Fitting a nanobody to a helical face of RelE

The site on the Bacteroidota addiction module toxin RelE posed a problem of mixed chemistry: a binder had to cover tyrosine, histidine and methionine side chains on a largely helical surface while accommodating charges of both signs around them. All structures here were computed, and each substitution's effect was judged from a prediction of the interface, with nothing measured.

Target sequence: MCTFALKLHDSLPDKKKKIRKLYINGECYFDEFEKHVLKVHRKEYERIFSYISHYADGMLLPKTKMRVIDAKKIKFQLWEFKCKELRVYTFDDTNLNYRIIVNAGYKKSQPADIERLKRTVKKYINIKYE

Starting nanobody: QVQLQESGGGLVQSGGSLRLSCAASRNISSLTNIGWYRQAPGNQRELVASIFSDGLTLYVDSVKGRFTISRDIAENTVYLQMNSLNPEDTAVYYCKGRRFKGRKADDYWGKGTQVTVSS

Predicted structure:
């Protein structure tokens, strides 16, 4: 049985955009990455998180910081946030009006991380809406 | 704790200019970003411009090309140069700094400075 939950990040309270983290069977890919990255790339993590916070304030970000991920056959728009080597992968659930953080990683692992993003969003849609 | 104090507000005629200053009590390089917000009567406080620790600047569309955010790290001060002002820019302007500490963010707000643009 696969269970999804959506939870706030302590530093991303609801503003113009509502941000949530995705939990799958009680575990969060983003939290696991955050724990690790705060040890080795703390300044870059804090910077990418400040970009996410600006997005939450309703600010447009340039494509160098937030970019569409093309995903035909997935009805929700996928987005990545970028800072140097770090990537944070998200999607828009337009039914809830949430931007949902799914996973994160380094640029080097991007192909695998994007495949995980796509698989996870497809499963999310199937379980929650179908 | 970081204390922020704005100055430079006032009354100006349409088409005029003002320069706002935000003085910080601590090294502003420890903040991940510093921004200017404004609040007109009856409206919610809105972000106007922001500068990040890496030097990236962002502006809302309504002020792009007219306002410039900058910083002087040695003086621990962030500036907002406001040119070509119009009455719609009338608001209380607030400086806000954010510092991330691990998984938490601390927000620091100034008390605000009034900008009034007469027609």
């Amino acid at each position: 049985m696969c269970t999804f939950a959506l939870k706030l990040h302590d530093s991303l309270p609801d503003k113009k955009k509502k941000i949530r983290k995705l939990y799958i069977n009680g575990e969060c890919y983003f939290d696991e990455f955050e724990k690790h990255v705060l040890k080795v790339h703390r300044k870059e993590y804090e910077r990418i998180f400040s970009y996410i916070s600006h997005y939450a304030d309703g600010m447009l970000l340039p494509k160098t910081k937030m970019r569409v991920i093309d995903a035909k056959k997935i009805k929700f728009q996928l987005w990545e946030f970028k800072c140097k080597e770090l990537r944070v992968y998200t999607f828009d659930d337009t039914n809830l009006n949430y931007r949902i953080i799914v996973n994160a990683g380094y640029k080097k692992s991007q192909p695998a991380d994007i495949e995980r993003l796509k698989r996870t969003v497809k499963k999310y849609i199937n379980i929650k809406y179908e | 704790q970081v204390q922020l104090q704005e100055s430079g507000g006032g009354l100006v005629q349409s088409g005029g200019s003002l320069r706002l200053s935000c003085a910080a009590s601590r090294n502003i390089s420890s903040l991940t970003n510093i921004g200017w917000y404004r609040q007109a009567p009856g409206n919610q406080r809105e972000l106007v411009a922001s500068i990040f620790s890496d030097g990236l600047t962002l502006y809302v569309d309504s002020v792009k090309g007219r306002f410039t955010i900058s910083r002087d790290i040695a003086e621990n001060t962030v500036y907002l140069q406001m040119n070509s002002l119009n009455p719609e820019d009338t608001a209380v302007y607030y400086c806000k700094g954010r510092r991330f500490k691990g998984r938490k963010a601390d927000d620091y707000w100034g008390k605000g400075t009034q900008v009034t643009v007469s027609s």

Residues are numbered sequentially along each chain, without an antibody scheme. Initially, the nanobody's CDR2 lay against target Arg47, Tyr51 and His54, its framework met target Asp57 and Met59, and CDR3 reached target Ser11 and Glu34. Each variant was made from, and compared with, the best design so far, called the template.

The first substitution, p.Lys101Leu, replaced a CDR3 lysine that only grazed target Arg42 and Glu46. Predicted affinity was essentially unchanged, and the starting design remained the template. Leucine made the same glancing contacts, suggesting that this position contributed little. Elsewhere, binder Asp54 gained a salt bridge to target Lys65 without evident benefit.

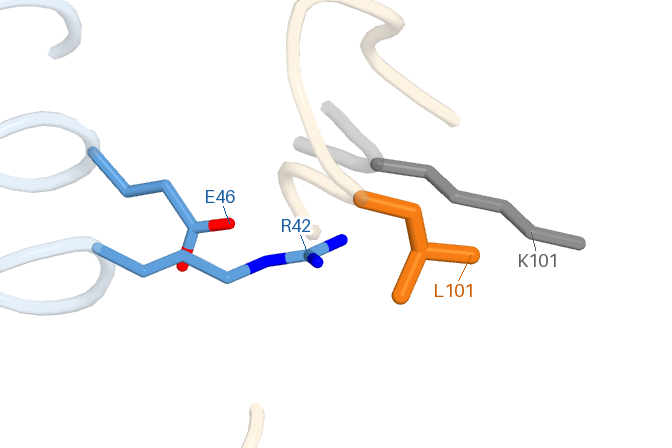
Binder p.Lys101Leu beside target Arg42 and Glu46, with the old side chain gray, the new one orange and target residues blue. Each close-up shows one of several predicted models, with close polar atoms joined by dashes; the text follows the consensus of the predictions, so the two can differ.

In p.Arg98Leu, the CDR3 arginine being replaced had hydrogen-bonded to target Ser53 and sat near the like charge of target Lys15. Predicted affinity held level, so arginine stayed. Leucine rested against target Ser50, while binder Gly102 gained a backbone hydrogen bond and binder Arg103 lost one. Gains and losses may have cancelled.

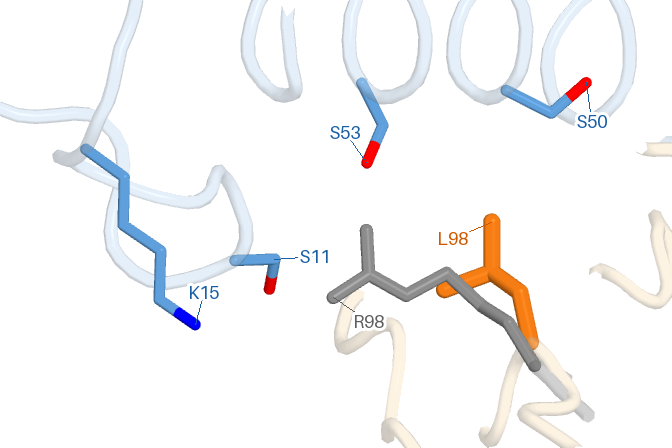
Binder p.Arg98Leu with target Ser11, Lys15, Ser50 and Ser53.

The CDR1 substitution p.Ile28Thr changed a residue with no persistent target contact. It made no appreciable difference to predicted affinity and was set aside. Threonine also stayed clear of the target, which probably explained the tolerance, although binder Tyr37 lost its hydrogen bond to target Asp57.

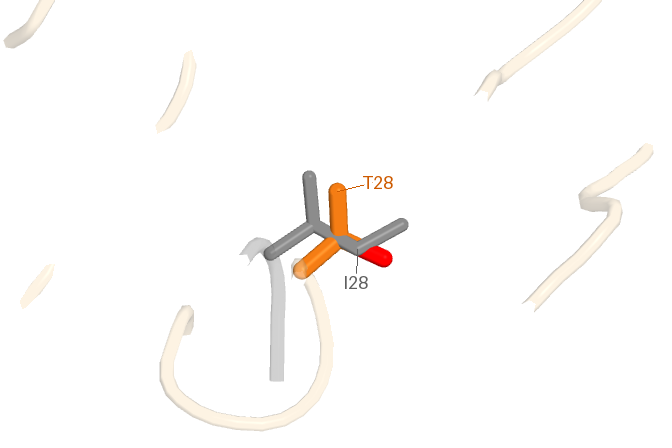
Binder p.Ile28Thr, with no target residue near enough to draw.

With p.Asp54Glu, a CDR2 acid grew by a methylene. The aspartate had lain against target Arg47, forming a salt bridge with it and a hydrogen bond to target Tyr51. The variant matched the template in predicted affinity and was not adopted. Glutamate reproduced those interactions, so the site apparently accommodated either length.

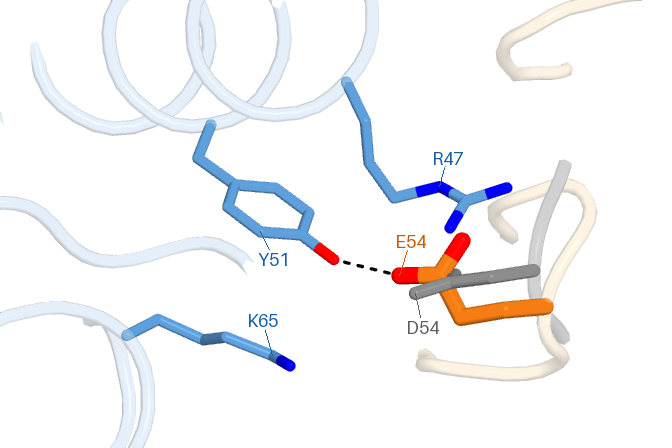
Binder p.Asp54Glu among target Arg47, Tyr51 and Lys65.

Next, p.Phe100Leu removed a CDR3 ring that spanned target Glu46, Phe49 and Ser50. Predicted affinity was about the same, and phenylalanine was retained. Of those partners, leucine kept only Glu46. The contacts did not explain why the smaller footprint cost so little.

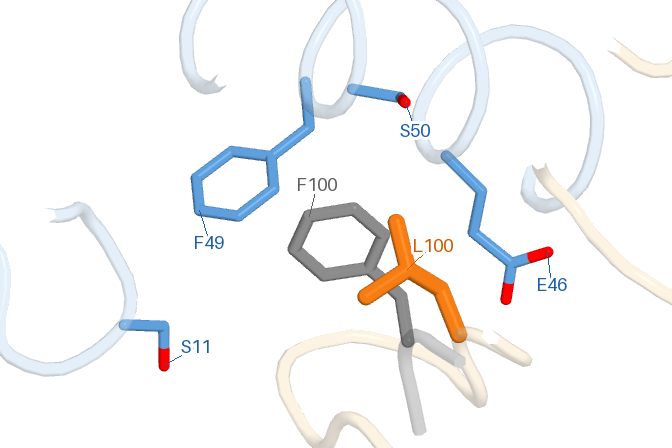
Binder p.Phe100Leu with target Ser11, Glu46, Phe49 and Ser50.

The substitution p.Gly102Glu added a side chain where CDR3 had just brushed target Leu38, Arg42 and Glu46. Predicted affinity was lower, and the template stood. Glutamate formed a salt bridge with target Arg42, but binder Asn33 and Ser50 both lost hold of target His54. The loop may have needed glycine's small size or flexibility to let the rest of the interface settle.

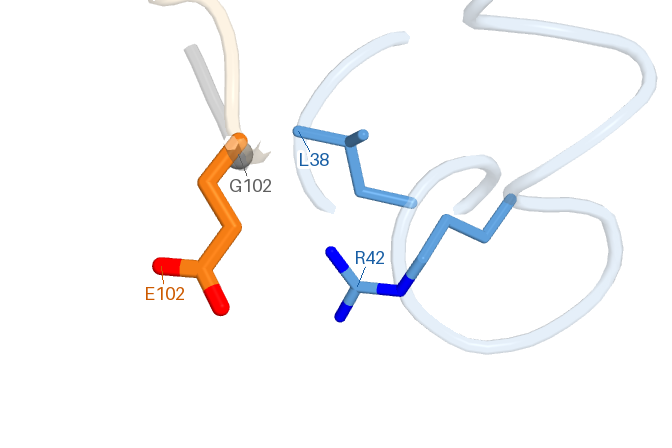
Binder p.Gly102Glu near target Leu38 and Arg42.

In CDR2, p.Ser50Gln lengthened a residue that both pressed against and hydrogen-bonded to target His54. No real change in predicted affinity followed, and serine stayed. Glutamine preserved the hydrogen bond, which perhaps sufficed, although neither it nor binder Asn33 now packed against the histidine.

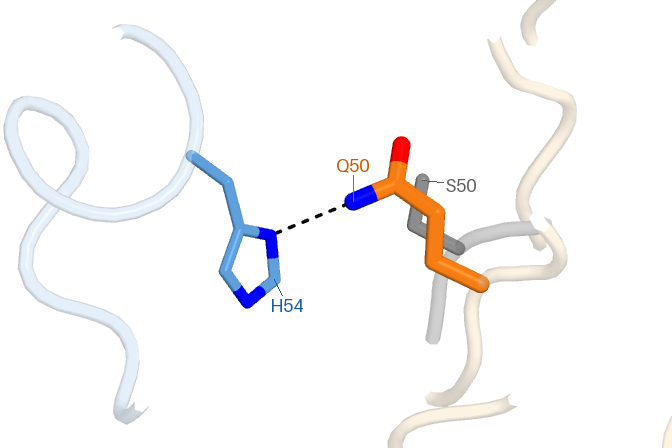
Binder p.Ser50Gln beside target His54.

The substitution p.Phe52Ile exchanged a CDR2 ring lying across target Ser50, Tyr51 and His54 for a branched aliphatic group. Predicted affinity was higher, and this variant became the template. Isoleucine kept the contacts with target Tyr51 and His54, and binder Asp54 gained a salt bridge to target Lys65. That bridge had appeared before without benefit, so a better fit of the smaller side chain against the helix seemed the likelier cause.

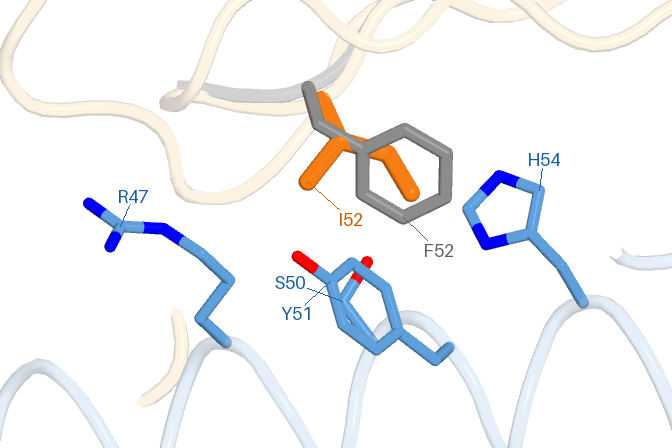
Binder p.Phe52Ile with target Arg47, Ser50, Tyr51 and His54.

On the Ile52 template, p.Lys101Glu reversed the charge of the lysine that skirted target Arg42 and Glu46. Predicted affinity scarcely moved, and the substitution was dropped. Glutamate stayed just as loosely associated. With positive, neutral and negative residues all tolerated, this side chain probably faced mostly solvent.

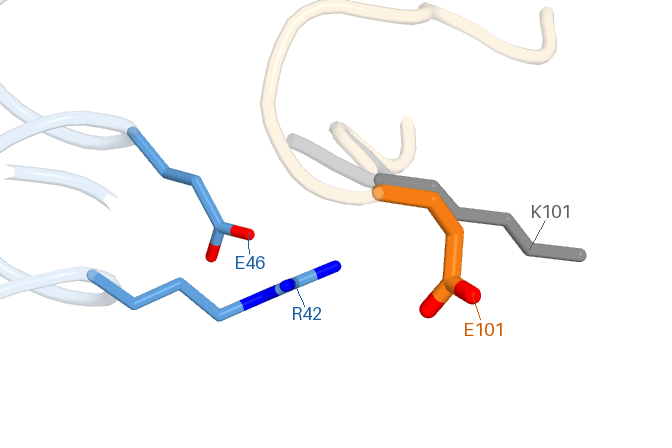
Binder p.Lys101Glu near target Arg42 and Glu46.

In p.Asp54Pro, proline replaced the aspartate that now leaned on target Arg47, hydrogen-bonded to target Tyr51 and paired with target Lys65. Predicted affinity was far lower, and the variant was discarded. Proline hardly reached Arg47, binder Ser53 lost its hydrogen bond to that arginine, and binder Leu58 left target Leu61. Proline's constrained backbone may have distorted the CDR2 turn while offering little in place of the lost contacts.

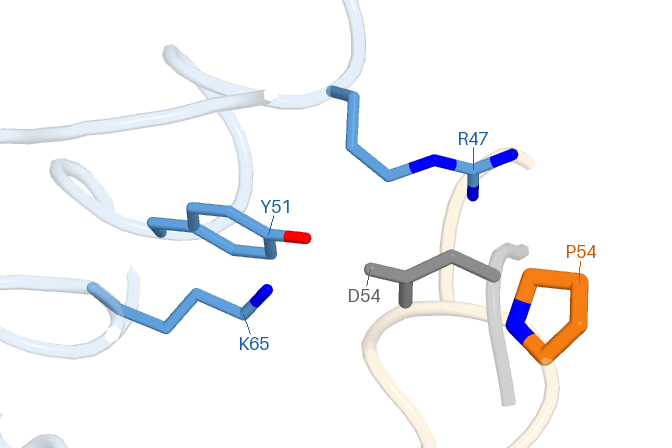
Binder p.Asp54Pro with target Arg47, Tyr51 and Lys65.

The CDR1 substitution p.Asn33Phe replaced an amide that hydrogen-bonded to target Ser50 and touched target His54. The result was a similar predicted affinity, so asparagine remained. The ring lay against His54 without the hydrogen bond, and binder Asp54 and Arg98 lost polar links to target Lys65 and Ser53, respectively. Burial of the larger side chain may have compensated.

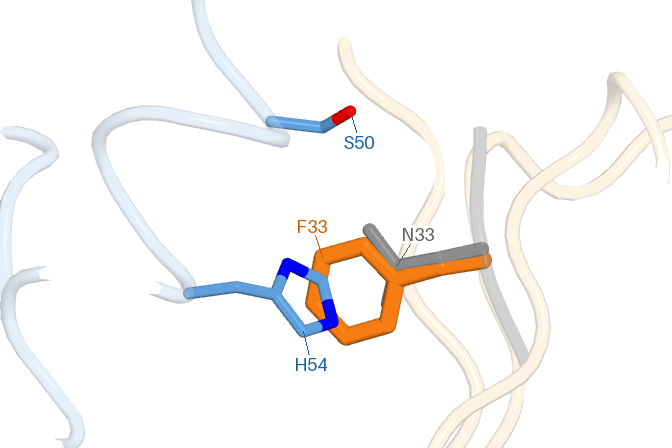
Binder p.Asn33Phe beside target Ser50 and His54.

At the end of CDR2, p.Tyr59Leu altered a residue in marginal contact with target Met59. Predicted affinity stayed where it was, as did the template. Leucine was equally peripheral, suggesting that the interface made little use of the ring or its hydroxyl.

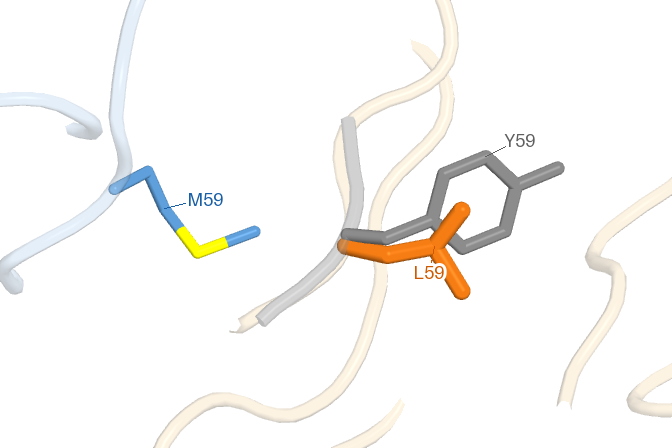
Binder p.Tyr59Leu near target Met59.

The substitution p.Ile52Val trimmed the isoleucine seated on target Tyr51 and His54. Predicted affinity was comparable, and isoleucine was kept. Valine held on to Tyr51 alone, consistent with a compact, branched shape mattering more here than reaching the histidine.

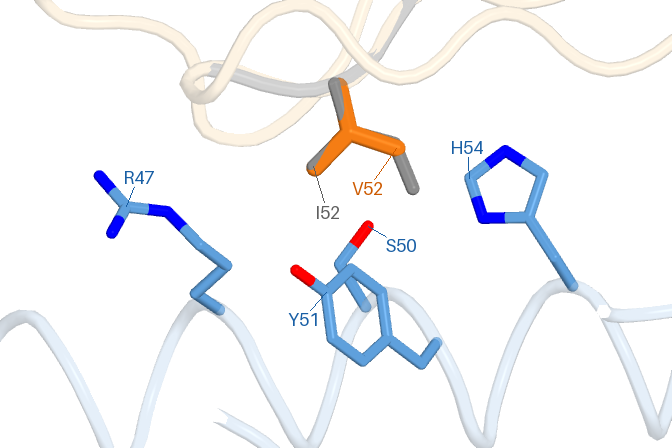
Binder p.Ile52Val with target Arg47, Ser50, Tyr51 and His54.

With p.Asp54Met, a flexible, uncharged side chain replaced the aspartate that engaged target Arg47, Tyr51 and Lys65. This gave higher predicted affinity and a new template carrying both Ile52 and Met54. Methionine lay against target Arg47 and Lys84, plausibly along their hydrocarbon stems. Binder Thr32 and Asn33 gained hydrogen bonds to target Ser50, though some neighboring contacts were lost. Nonpolar packing and the resettling of CDR1 apparently outweighed the acid's polar interactions, which would have carried a cost in shedding water.

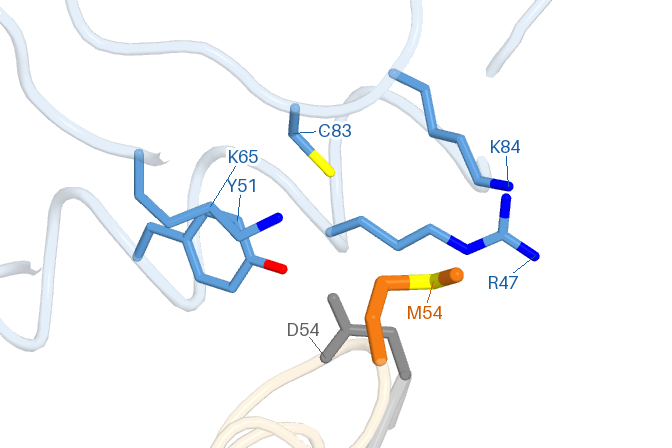
Binder p.Asp54Met among target Arg47, Tyr51, Lys65, Cys83 and Lys84.

On this template, p.Arg98Leu was tried again. The arginine now packed against target Pro13 and Ser53, hydrogen-bonded to that serine and formed a salt bridge with target Asp57. Predicted affinity was much lower, so arginine was retained. Leucine only skimmed target Phe49 and Ser50, the nanobody shifted, and the new CDR1 hydrogen bonds disappeared. A residue that had been dispensable at the start seemed to have become an anchor once it engaged Asp57.

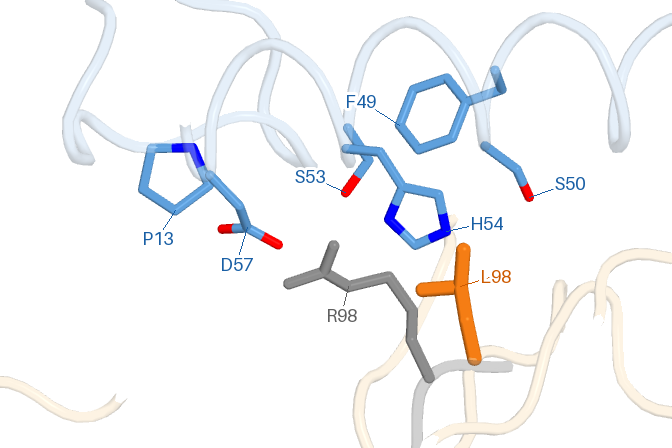
Binder p.Arg98Leu with target Pro13, Phe49, Ser50, Ser53, His54 and Asp57.

The best design overall combined p.Phe52Ile and p.Asp54Met. Its predicted affinity was far higher than that of the starting nanobody, and its interface was modelled with confidence.

Final nanobody: QVQLQESGGGLVQSGGSLRLSCAASRNISSLTNIGWYRQAPGNQRELVASIISMGLTLYVDSVKGRFTISRDIAENTVYLQMNSLNPEDTAVYYCKGRRFKGRKADDYWGKGTQVTVSS

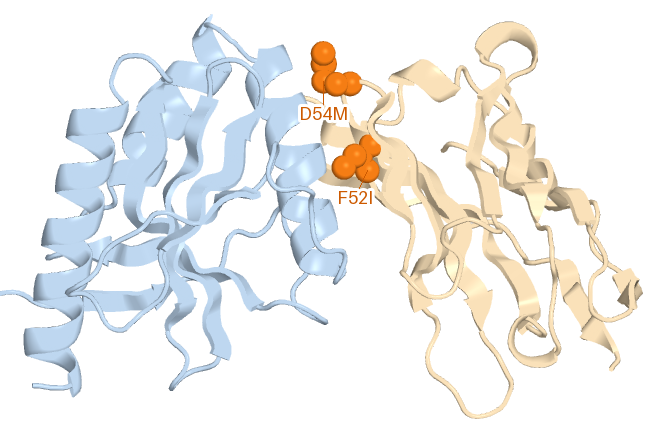
The whole final complex, with the target pale blue, the binder pale orange and the substituted Ile52 and Met54 side chains as orange spheres.

Against this target, the predictions favored a compact, branched side chain at binder position 52, isoleucine or valine, over target Tyr51. At binder position 54 they favored methionine against target Arg47 and Lys84, even though the basic surroundings might have suggested an acid. With Ile52 and Met54 in place, they favored keeping binder Arg98 to engage target Ser53 and Asp57.

Around these positions, binder Thr32 and Asn33 hydrogen-bonded to target Ser50, binder Ser50 held target His54, binder Leu47 and Leu58 covered target Met59, and binder Arg103 paired with target Asp10 and Glu34, although most of these residues were never varied. Binder positions 28, 33, 50, 59, 100 and 101 accepted the replacements tried without gain. The predictions argued against proline at binder position 54, glutamate in place of Gly102, and leucine in place of Arg98 once that arginine had found its acidic partner.